# Substitutions in a minibinder against a Bacteroidota four-helix bundle protein

A lone tryptophan marks the binding site on this target, a four-helix bundle protein from Bacteroidota. It lies on a helical surface among other hydrophobic side chains, bordered by acidic residues and arginines. The 88-residue minibinder faces it with helices 1 and 4.

Target sequence: MNTERKEFIEQFQNRTKKLAIDVILFSKLLPKTEEATIMKRQLLRSATSVAANYRAACRARSSAEFHSKISIVIEEADETLFWLELLEESGTTSRETASHLMKEATEILSVMAKARKNTTR

Starting design: SKLTLKRARKLLLFAARRLGRRDKDVGDEFERIGREFINEAEGAGNDRDILSDDYANRLVKVVDDARDAGKISDDQADRAKEILQLLR

Modelled complex:
């Protein structure tokens, strides 16, 4: 693996961890209603799972393991986006508050979909 | 409002698809019951309909039976039941 690819992998690990941290901070702004509490729990789990599974993908011992871990990252990123969208659509948060996280989750999803597409199982 | 039923449709479909990634038949049955509820609520013209006890019990039974049969994990069952709580 060349230096440029290694630097991208390390930068992207930091990026997925930053998403998780930003979601944690965002979740502190949510109201404490029963609905918001349920959606917050789902959101936190999916967002932190993105970072954890990308880290696992980077340590994969085979193409098949990498493909499997990246598939989980894709699913959890899509779920993170789903919960952010629902929080906005339900009026629990504003679009202004959620938009940066939604954009970041979308971009992570796109990059990971390309990475999986390029991986032999 | 229509937004309330739109939200319920999104949640039920999302839950069904998440379950279906583990076991297709479980996902399909959950979706079938969810669609039945939405169609009935739309036909009545009431956009404040909350998931009735009858539909809620049927959806919980699909989830519990699937978990007990080992078709989905405890975590997957818990996640689906939390979504049902949003629909009350």
């Amino acid at each position: 693996m060349n230096t440029e690819r290694k630097e991208f992998i390390e930068q992207f690990q930091n990026r997925t961890k930053k998403l998780a941290i930003d979601v944690i901070l965002f979740s502190k702004l949510l109201p404490k209603t029963e609905e918001a509490t349920i959606m917050k729990r789902q959101l936190l789990r999916s967002a932190t799972s993105v970072a954890a599974n990308y880290r696992a993908a980077c340590r994969a011992r085979s193409s098949a393991e990498f493909h499997s871990k990246i598939s989980i990252v894709i699913e959890e990123a899509d779920e993170t986006l789903f919960w952010l969208e629902l929080l906005e659509e339900s009026g629990t948060t504003s679009r202004e508050t959620a938009s940066h996280l939604m954009k970041e989750a979308t971009e992570i999803l796109s990059v990971m979909a390309k990475a999986r597409k390029n991986t032999t199982r | 409002s229509k937004l309330t039923l739109k939200r319920a449709r999104k949640l039920l479909l999302f839950a069904a698809r998440r379950l279906g990634r583990r076991d297709k038949d479980v996902g399909d049955e959950f979706e079938r019951i969810g669609r039945e509820f939405i169609n009935e609520a739309e036909g009545a013209g009431n956009d404040r309909d909350i998931l009735s006890d009858d539909y809620a019990n049927r959806l919980v039974k699909v989830v519990d039976d699937a978990r007990d049969a080992g078709k989905i994990s405890d975590d997957q069952a818990d996640r689906a039941k939390e979504i049902l709580q949003l629909l009350r």

All structures and binding effects here, however reasonable, are computed rather than measured. Each round makes a substitution in the template, the best design so far, and is judged against it. Only a favorable substitution is carried forward.

## Round 1: Arg18Lys

Binder Arg18, on helix 1, hydrogen-bonds to target Gln42 and forms a salt bridge with target Glu79. The calculation rates lysine about equally. It keeps the bridge, gives up the hydrogen bond and sits near target Arg45, suggesting that arginine's guanidinium group is dispensable here.

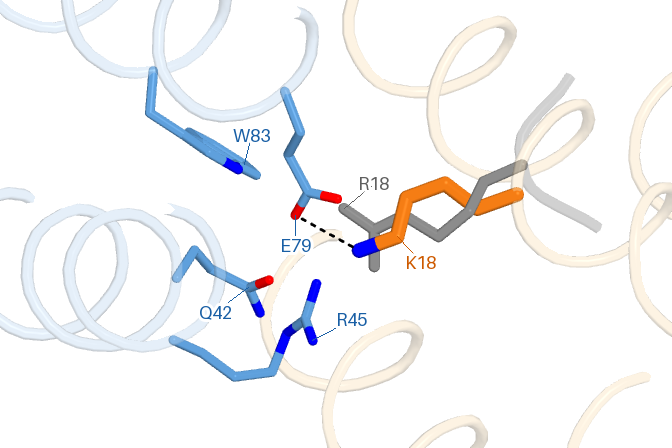
Arg18Lys, with the old side chain in gray, the new one in orange, and target Gln42, Arg45, Glu79 and Trp83 in blue. Here and below, any dashes link polar atoms that lie close in one sampled model; some don't hold up in repeat predictions, and the text doesn't count them.

## Round 2: Arg79Glu

On helix 4, binder Arg79 pairs with target Glu76 and Glu79 while lying against the like-charged target Arg45. Glutamate is computed to be unfavorable. It only grazes target Gln42 and Arg45, and binder Asp75 loses its salt bridge to that arginine. The nearby target acids probably make this a poor place for negative charge.

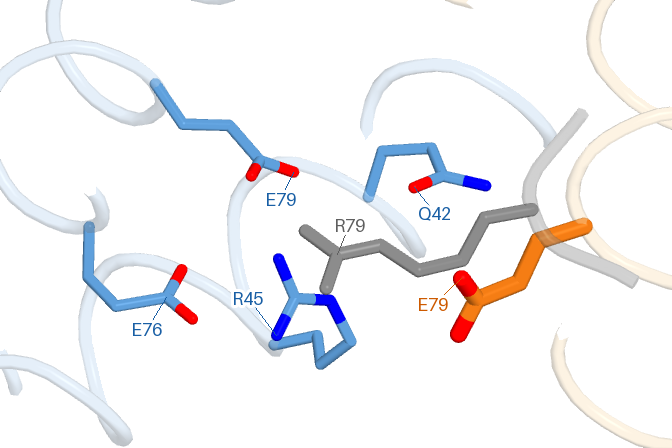
Arg79Glu beside target Gln42, Arg45, Glu76 and Glu79.

## Round 3: Arg79Gln

A neutral amide replaces binder Arg79, the partner of target Glu76 and Glu79. The modelled interface holds level, and the template stays. Glutamine hydrogen-bonds to target Gln42 and Glu79. Those bonds, with relief from repulsion by target Arg45, may offset the lost salt bridges, which again include that of binder Asp75.

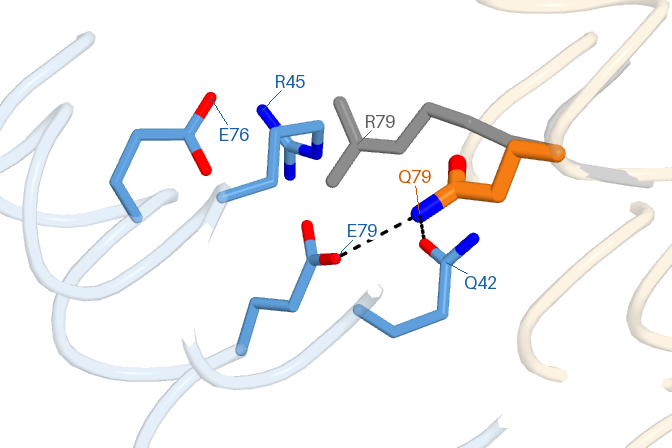
Arg79Gln with target Gln42, Arg45, Glu76 and Glu79.

## Round 4: Leu86Asn

Binder Leu86, on helix 4, nestles among target Glu35, Ile38, Met39 and Trp83. Asparagine is strongly disfavored by the calculation. No reliable binding pose emerges, so its contacts cannot be read, but a small polar amide is presumably a poor fit for this largely hydrophobic patch.

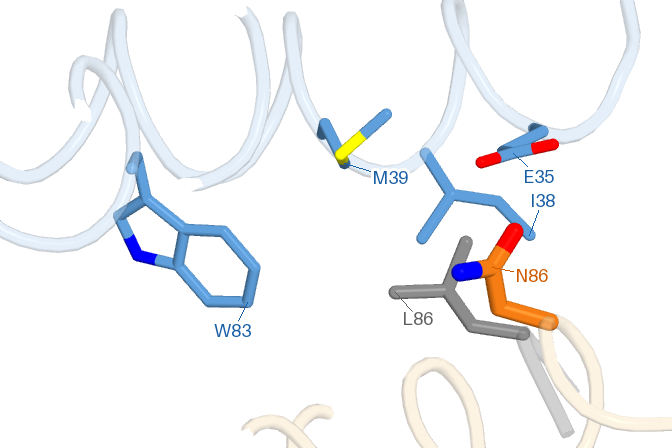
Leu86Asn and target Glu35, Ile38, Met39 and Trp83.

## Round 5: Lys10Met

From helix 1, binder Lys10 makes a salt bridge to target Glu89. With methionine, the modelled interface deteriorates. The new side chain rests on target Phe82, a nonpolar contact that apparently does not repay the loss of the charge pair.

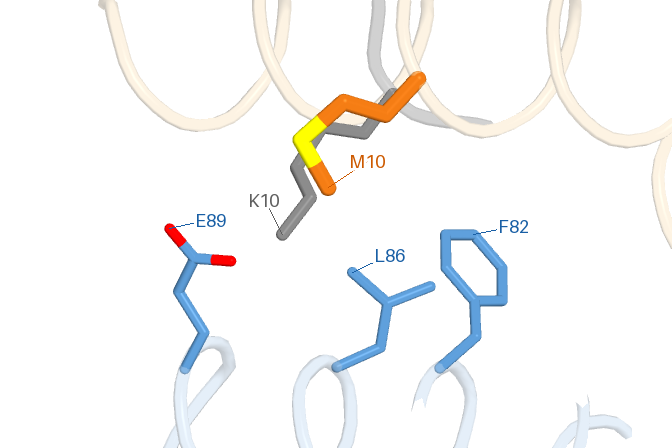
Lys10Met near target Phe82, Leu86 and Glu89.

## Round 6: Arg21Lys

Binder Arg21, farther along helix 1, lies against target Glu75 and pairs with its charge. Lysine is computed to be roughly neutral. It still touches Glu75 but forms no salt bridge, and the bridge from binder Asp75 to target Arg45 also goes. Neither pair seems to contribute much.

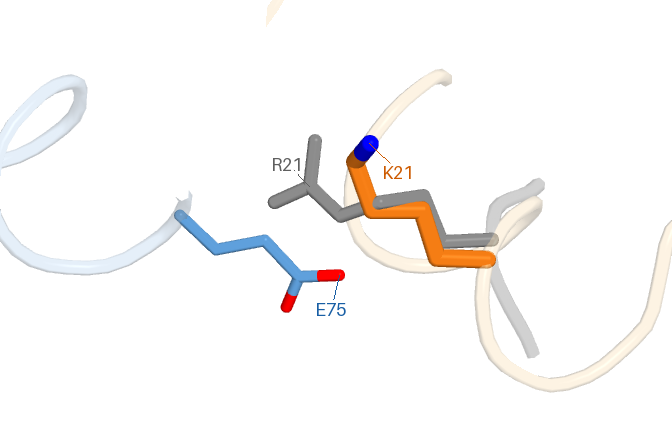
Arg21Lys next to target Glu75.

## Round 7: Arg18Trp

Tryptophan takes the place of binder Arg18, which contacts target Gln42 and Glu79. The variant is far inferior by the score. It cannot be placed on the target with confidence, so no contacts explain the result. One possibility is that the broad, rigid indole lacks room where a flexible chain fits.

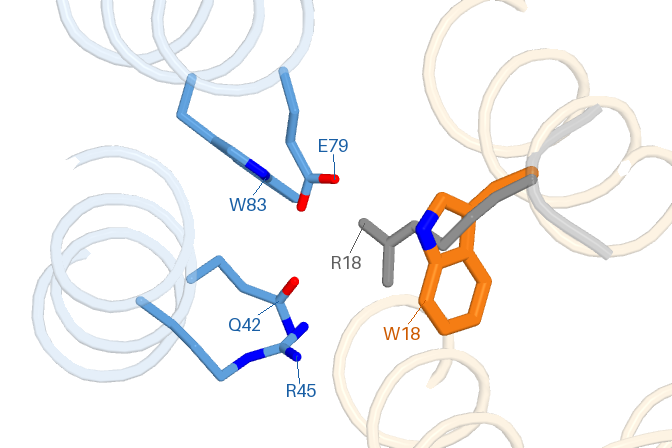
Arg18Trp laid onto the template's pose, with target Gln42, Arg45, Glu79 and Trp83.

## Round 8: Arg79Trp

Binder Arg79, set against target Arg45 and bridging to target Glu76 and Glu79, becomes tryptophan. The calculation disfavors the substitution. Tryptophan hydrogen-bonds to target Gln42 but, unlike glutamine, engages neither acid, which may account for the difference. Elsewhere, binder Arg7 gains a hydrogen bond to the backbone of target Glu89, and binder Asp75 loses its bridge.

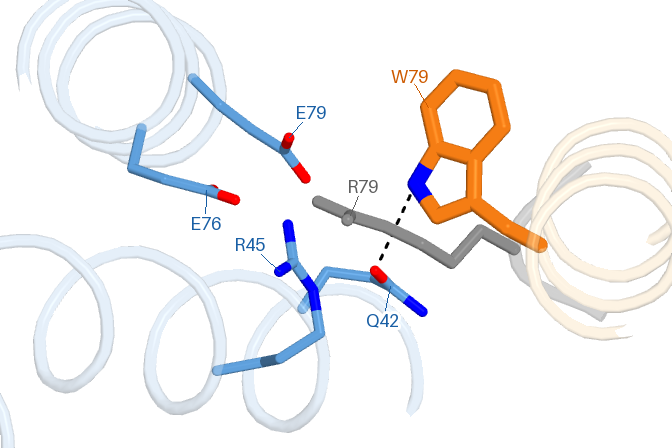
Arg79Trp among target Gln42, Arg45, Glu76 and Glu79.

## Round 9: Phe14Val

In the middle of helix 1, binder Phe14 presses against target Glu79, Phe82 and Trp83. The modelled interface deteriorates sharply with valine. It reaches Glu79 and Phe82 but not Trp83, and surrounding contacts rearrange, with binder Lys10 settling on target Phe82 and binder Arg21 approaching the like charge of target Arg45. Valine is probably too small to cover the surface under the ring.

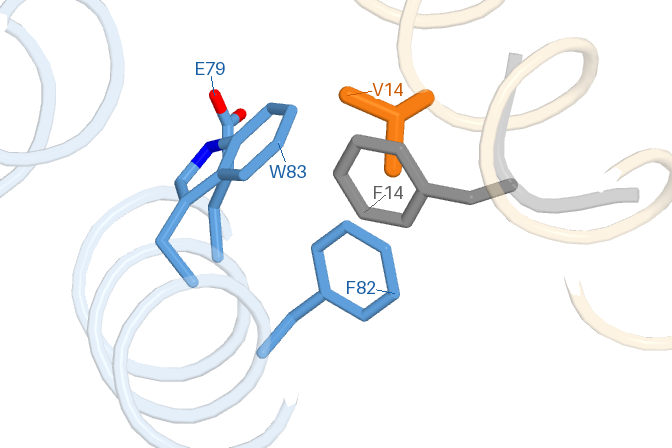
Phe14Val facing target Glu79, Phe82 and Trp83.

## Round 10: Arg7Leu

Binder Arg7, early in helix 1, leans on target Leu86 and has no salt bridge to the target. Leucine is favored by the calculation and enters the template. It lies against target Glu89 and Ser90, while binder Glu82 gains packing with target Arg41 and binder Leu86 loses touch with target Trp83. A compact nonpolar side chain may suit a position where the charge had no partner.

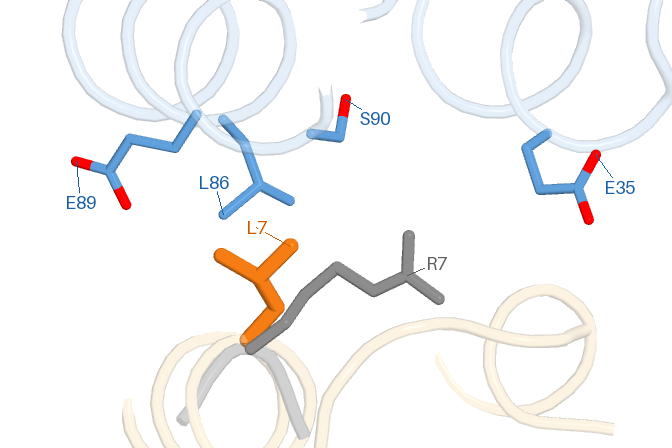
Arg7Leu with target Glu35, Leu86, Glu89 and Ser90.

## Round 11: Phe14Leu

In the new template, binder Phe14 contacts target Glu79 and Phe82. Leucine is computed to be highly unfavorable. It touches target Phe82 and Trp83 but leaves Glu79. Hydrophobicity alone thus seems insufficient, and the reach or flat shape of the ring probably matters.

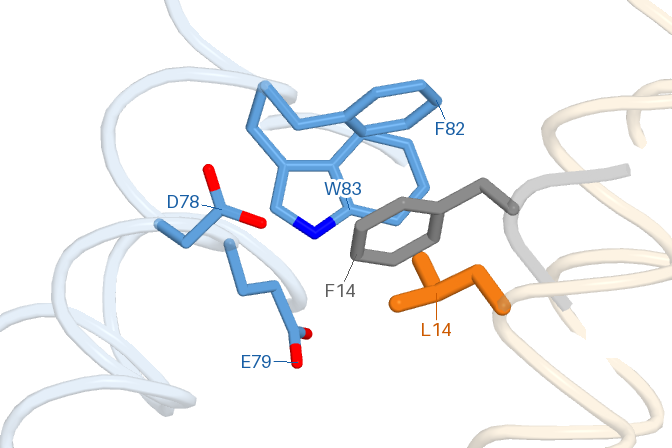
Phe14Leu beside target Asp78, Glu79, Phe82 and Trp83.

## Round 12: Lys10Tyr

Tyrosine replaces binder Lys10, the salt-bridge partner of target Glu89. By the score, the result is greatly inferior. Tyrosine meets target Leu86 and the binder shifts its pose: its Leu7 moves from target Glu89 to Glu35, its Leu11 leaves target Leu86, and salt bridges are reshuffled. The likely cost is a lost charge pair compounded by a ring that displaces its neighbors.

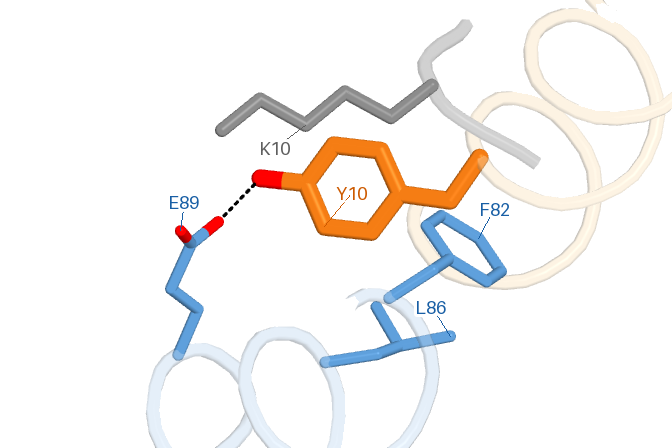
Lys10Tyr and target Phe82, Leu86 and Glu89.

## Round 13: Leu86Lys

Binder Leu86, now in contact with target Glu35, Ile38 and Met39, changes to lysine. The calculation heavily disfavors it. As with asparagine, there is no trustworthy pose to inspect. Burying a charge against isoleucine and methionine would plausibly be costly even with a glutamate nearby.

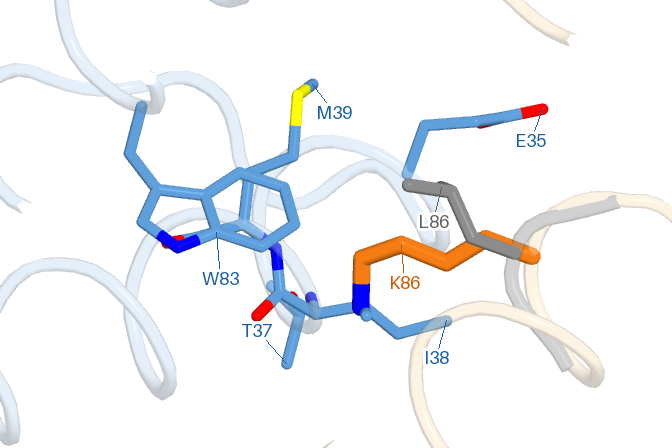
Lys at binder position 86 (Leu86Lys), laid onto the template's pose, with target Glu35, Thr37, Ile38, Met39 and Trp83.

## Round 14: Glu82Asp

Binder Glu82, on helix 4, forms salt bridges with target Arg41 and Arg45 and a hydrogen bond with target Gln42. Aspartate is comparable by the score, so glutamate stays. The shorter acid keeps the bonds to Arg41 and Gln42, loses Arg45 and touches target Ile38. Either length appears adequate.

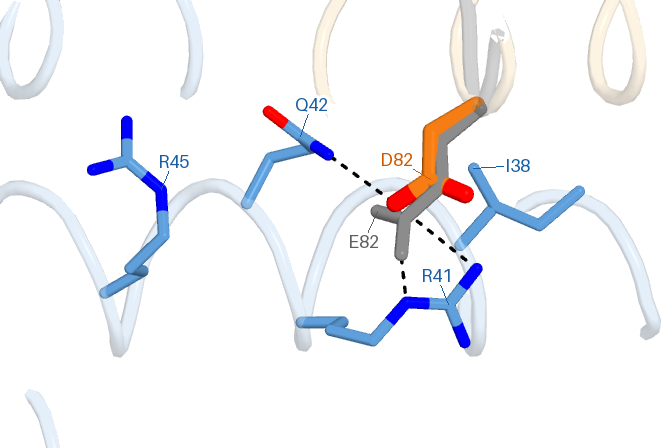
Glu82Asp among target Ile38, Arg41, Gln42 and Arg45.

## Round 15: Phe14Arg

Arginine is placed at binder position 14, where phenylalanine covers target Glu79 and Phe82. The modelled interface deteriorates. This happens although arginine retains contact with Phe82, bridges to target Asp78 and Glu79, and hydrogen-bonds to the Asp78 backbone. Its reach and polar bonds may soften the loss relative to valine or leucine without matching an aromatic ring.

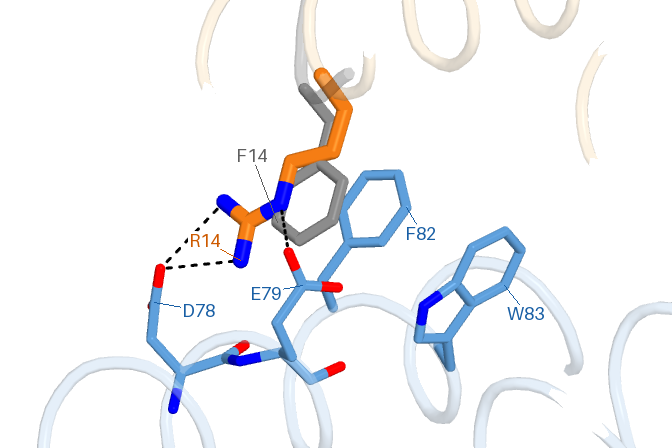
Phe14Arg near target Asp78, Glu79, Phe82 and Trp83.

## Round 16: Arg18Tyr

In this template, binder Arg18 lies along target Glu79 and forms a salt bridge with it. Tyrosine makes little computed difference and is not retained. It has no persistent target contact, though binder Arg79 gains a hydrogen bond to target Gln42 and binder Leu86 regains target Trp83. The bridge therefore looks expendable, and tryptophan's penalty here more likely reflects its larger ring system.

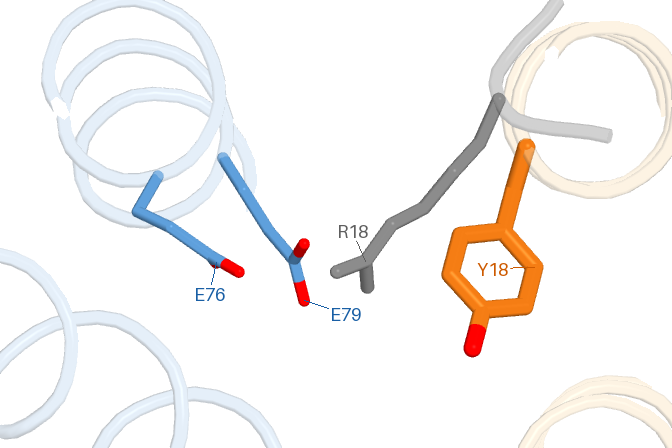
Arg18Tyr with target Glu76 and Glu79.

## Round 17: Ala15Phe

Binder Ala15, on helix 1, makes no lasting contact with the target. Phenylalanine is superior by the score and joins the template. It has no lasting target contact either, so direct contacts do not explain the gain. Elsewhere, binder Lys2 reaches target Glu35 and binder Arg79 and Ile83 engage target Gln42, while binder Leu11, Arg21 and Gln85 shed contacts. The ring may alter how the binder's own helices sit together.

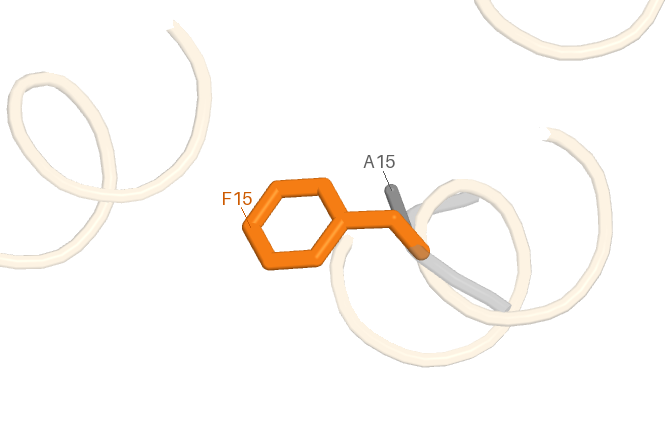
Ala15Phe, with no target residue close enough to be drawn.

## Round 18: Ile83Ala

On helix 4, binder Ile83 rests against target Gln42 and Trp83. With alanine the modelled interface improves, and the substitution is kept. Alanine still touches target Trp83, and binder Phe15 now reaches that ring too. Binder Lys2 gains a salt bridge to target Glu34, while binder Arg79 loses a hydrogen bond to target Gln42. The smaller side chain may make room for Phe15, although alanine is untested without it.

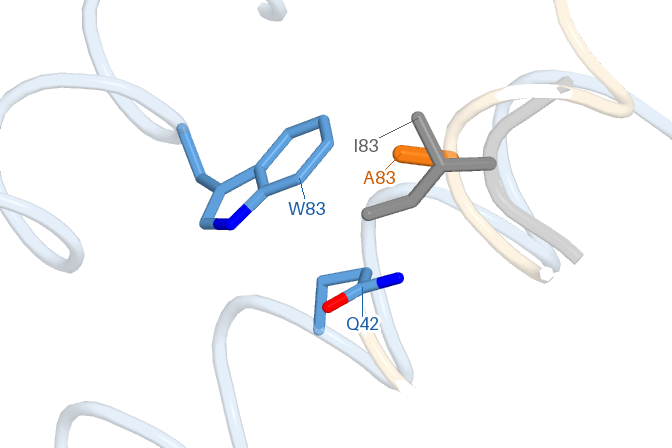
Ile83Ala beside target Gln42 and Trp83.

## Arg7Leu, Ala15Phe and Ile83Ala together

The best design of the series carries these three substitutions. It is far superior to the start by the score, and its interface is predicted with confidence.

Final design: SKLTLKLARKLLLFFARRLGRRDKDVGDEFERIGREFINEAEGAGNDRDILSDDYANRLVKVVDDARDAGKISDDQADRAKEALQLLR

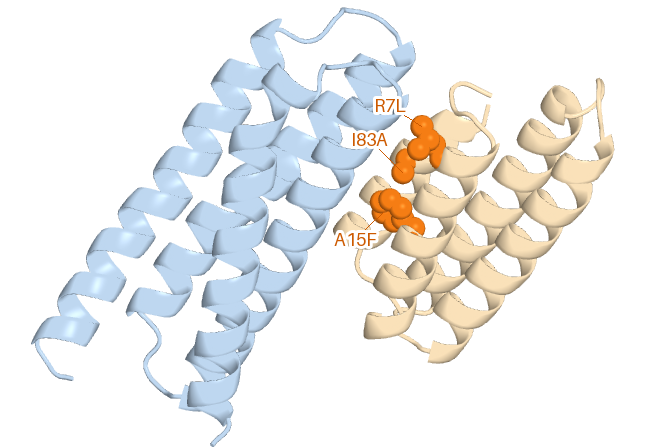
The whole final complex, with the target in pale blue, the binder in pale orange, and the side chains from Arg7Leu, Ala15Phe and Ile83Ala as orange spheres.

## What the predictions favor

The predictions favor a hydrophobic center fitted around target Phe82 and Trp83, supplied by binder Leu11, Phe14, Phe15, Ala83 and Leu86. Binder position 14 prefers phenylalanine to every alternative tried, and position 86 prefers leucine against target Ile38 and Met39. Size seems to need balancing near the tryptophan, where a large residue at binder position 15 goes well with a small one at 83. At position 7, leucine is preferred to arginine.

Around that center, the calculation favors lysine at binder position 10, facing target Glu89, and arginine or glutamine at 79, able to bond to target Glu79. Either acid serves at binder position 82, opposite target Arg41. Binder position 18 accepts arginine, lysine or tyrosine, and 21 accepts arginine or lysine, so a modelled salt bridge is not always an important one.

The binder substitutions most clearly to avoid, for predicted binding, are polar or charged residues at 86, smaller aliphatic residues at 14, tyrosine at 10 and tryptophan at 18. Lesser penalties attach to methionine at 10, arginine at 14, and glutamate or tryptophan at 79.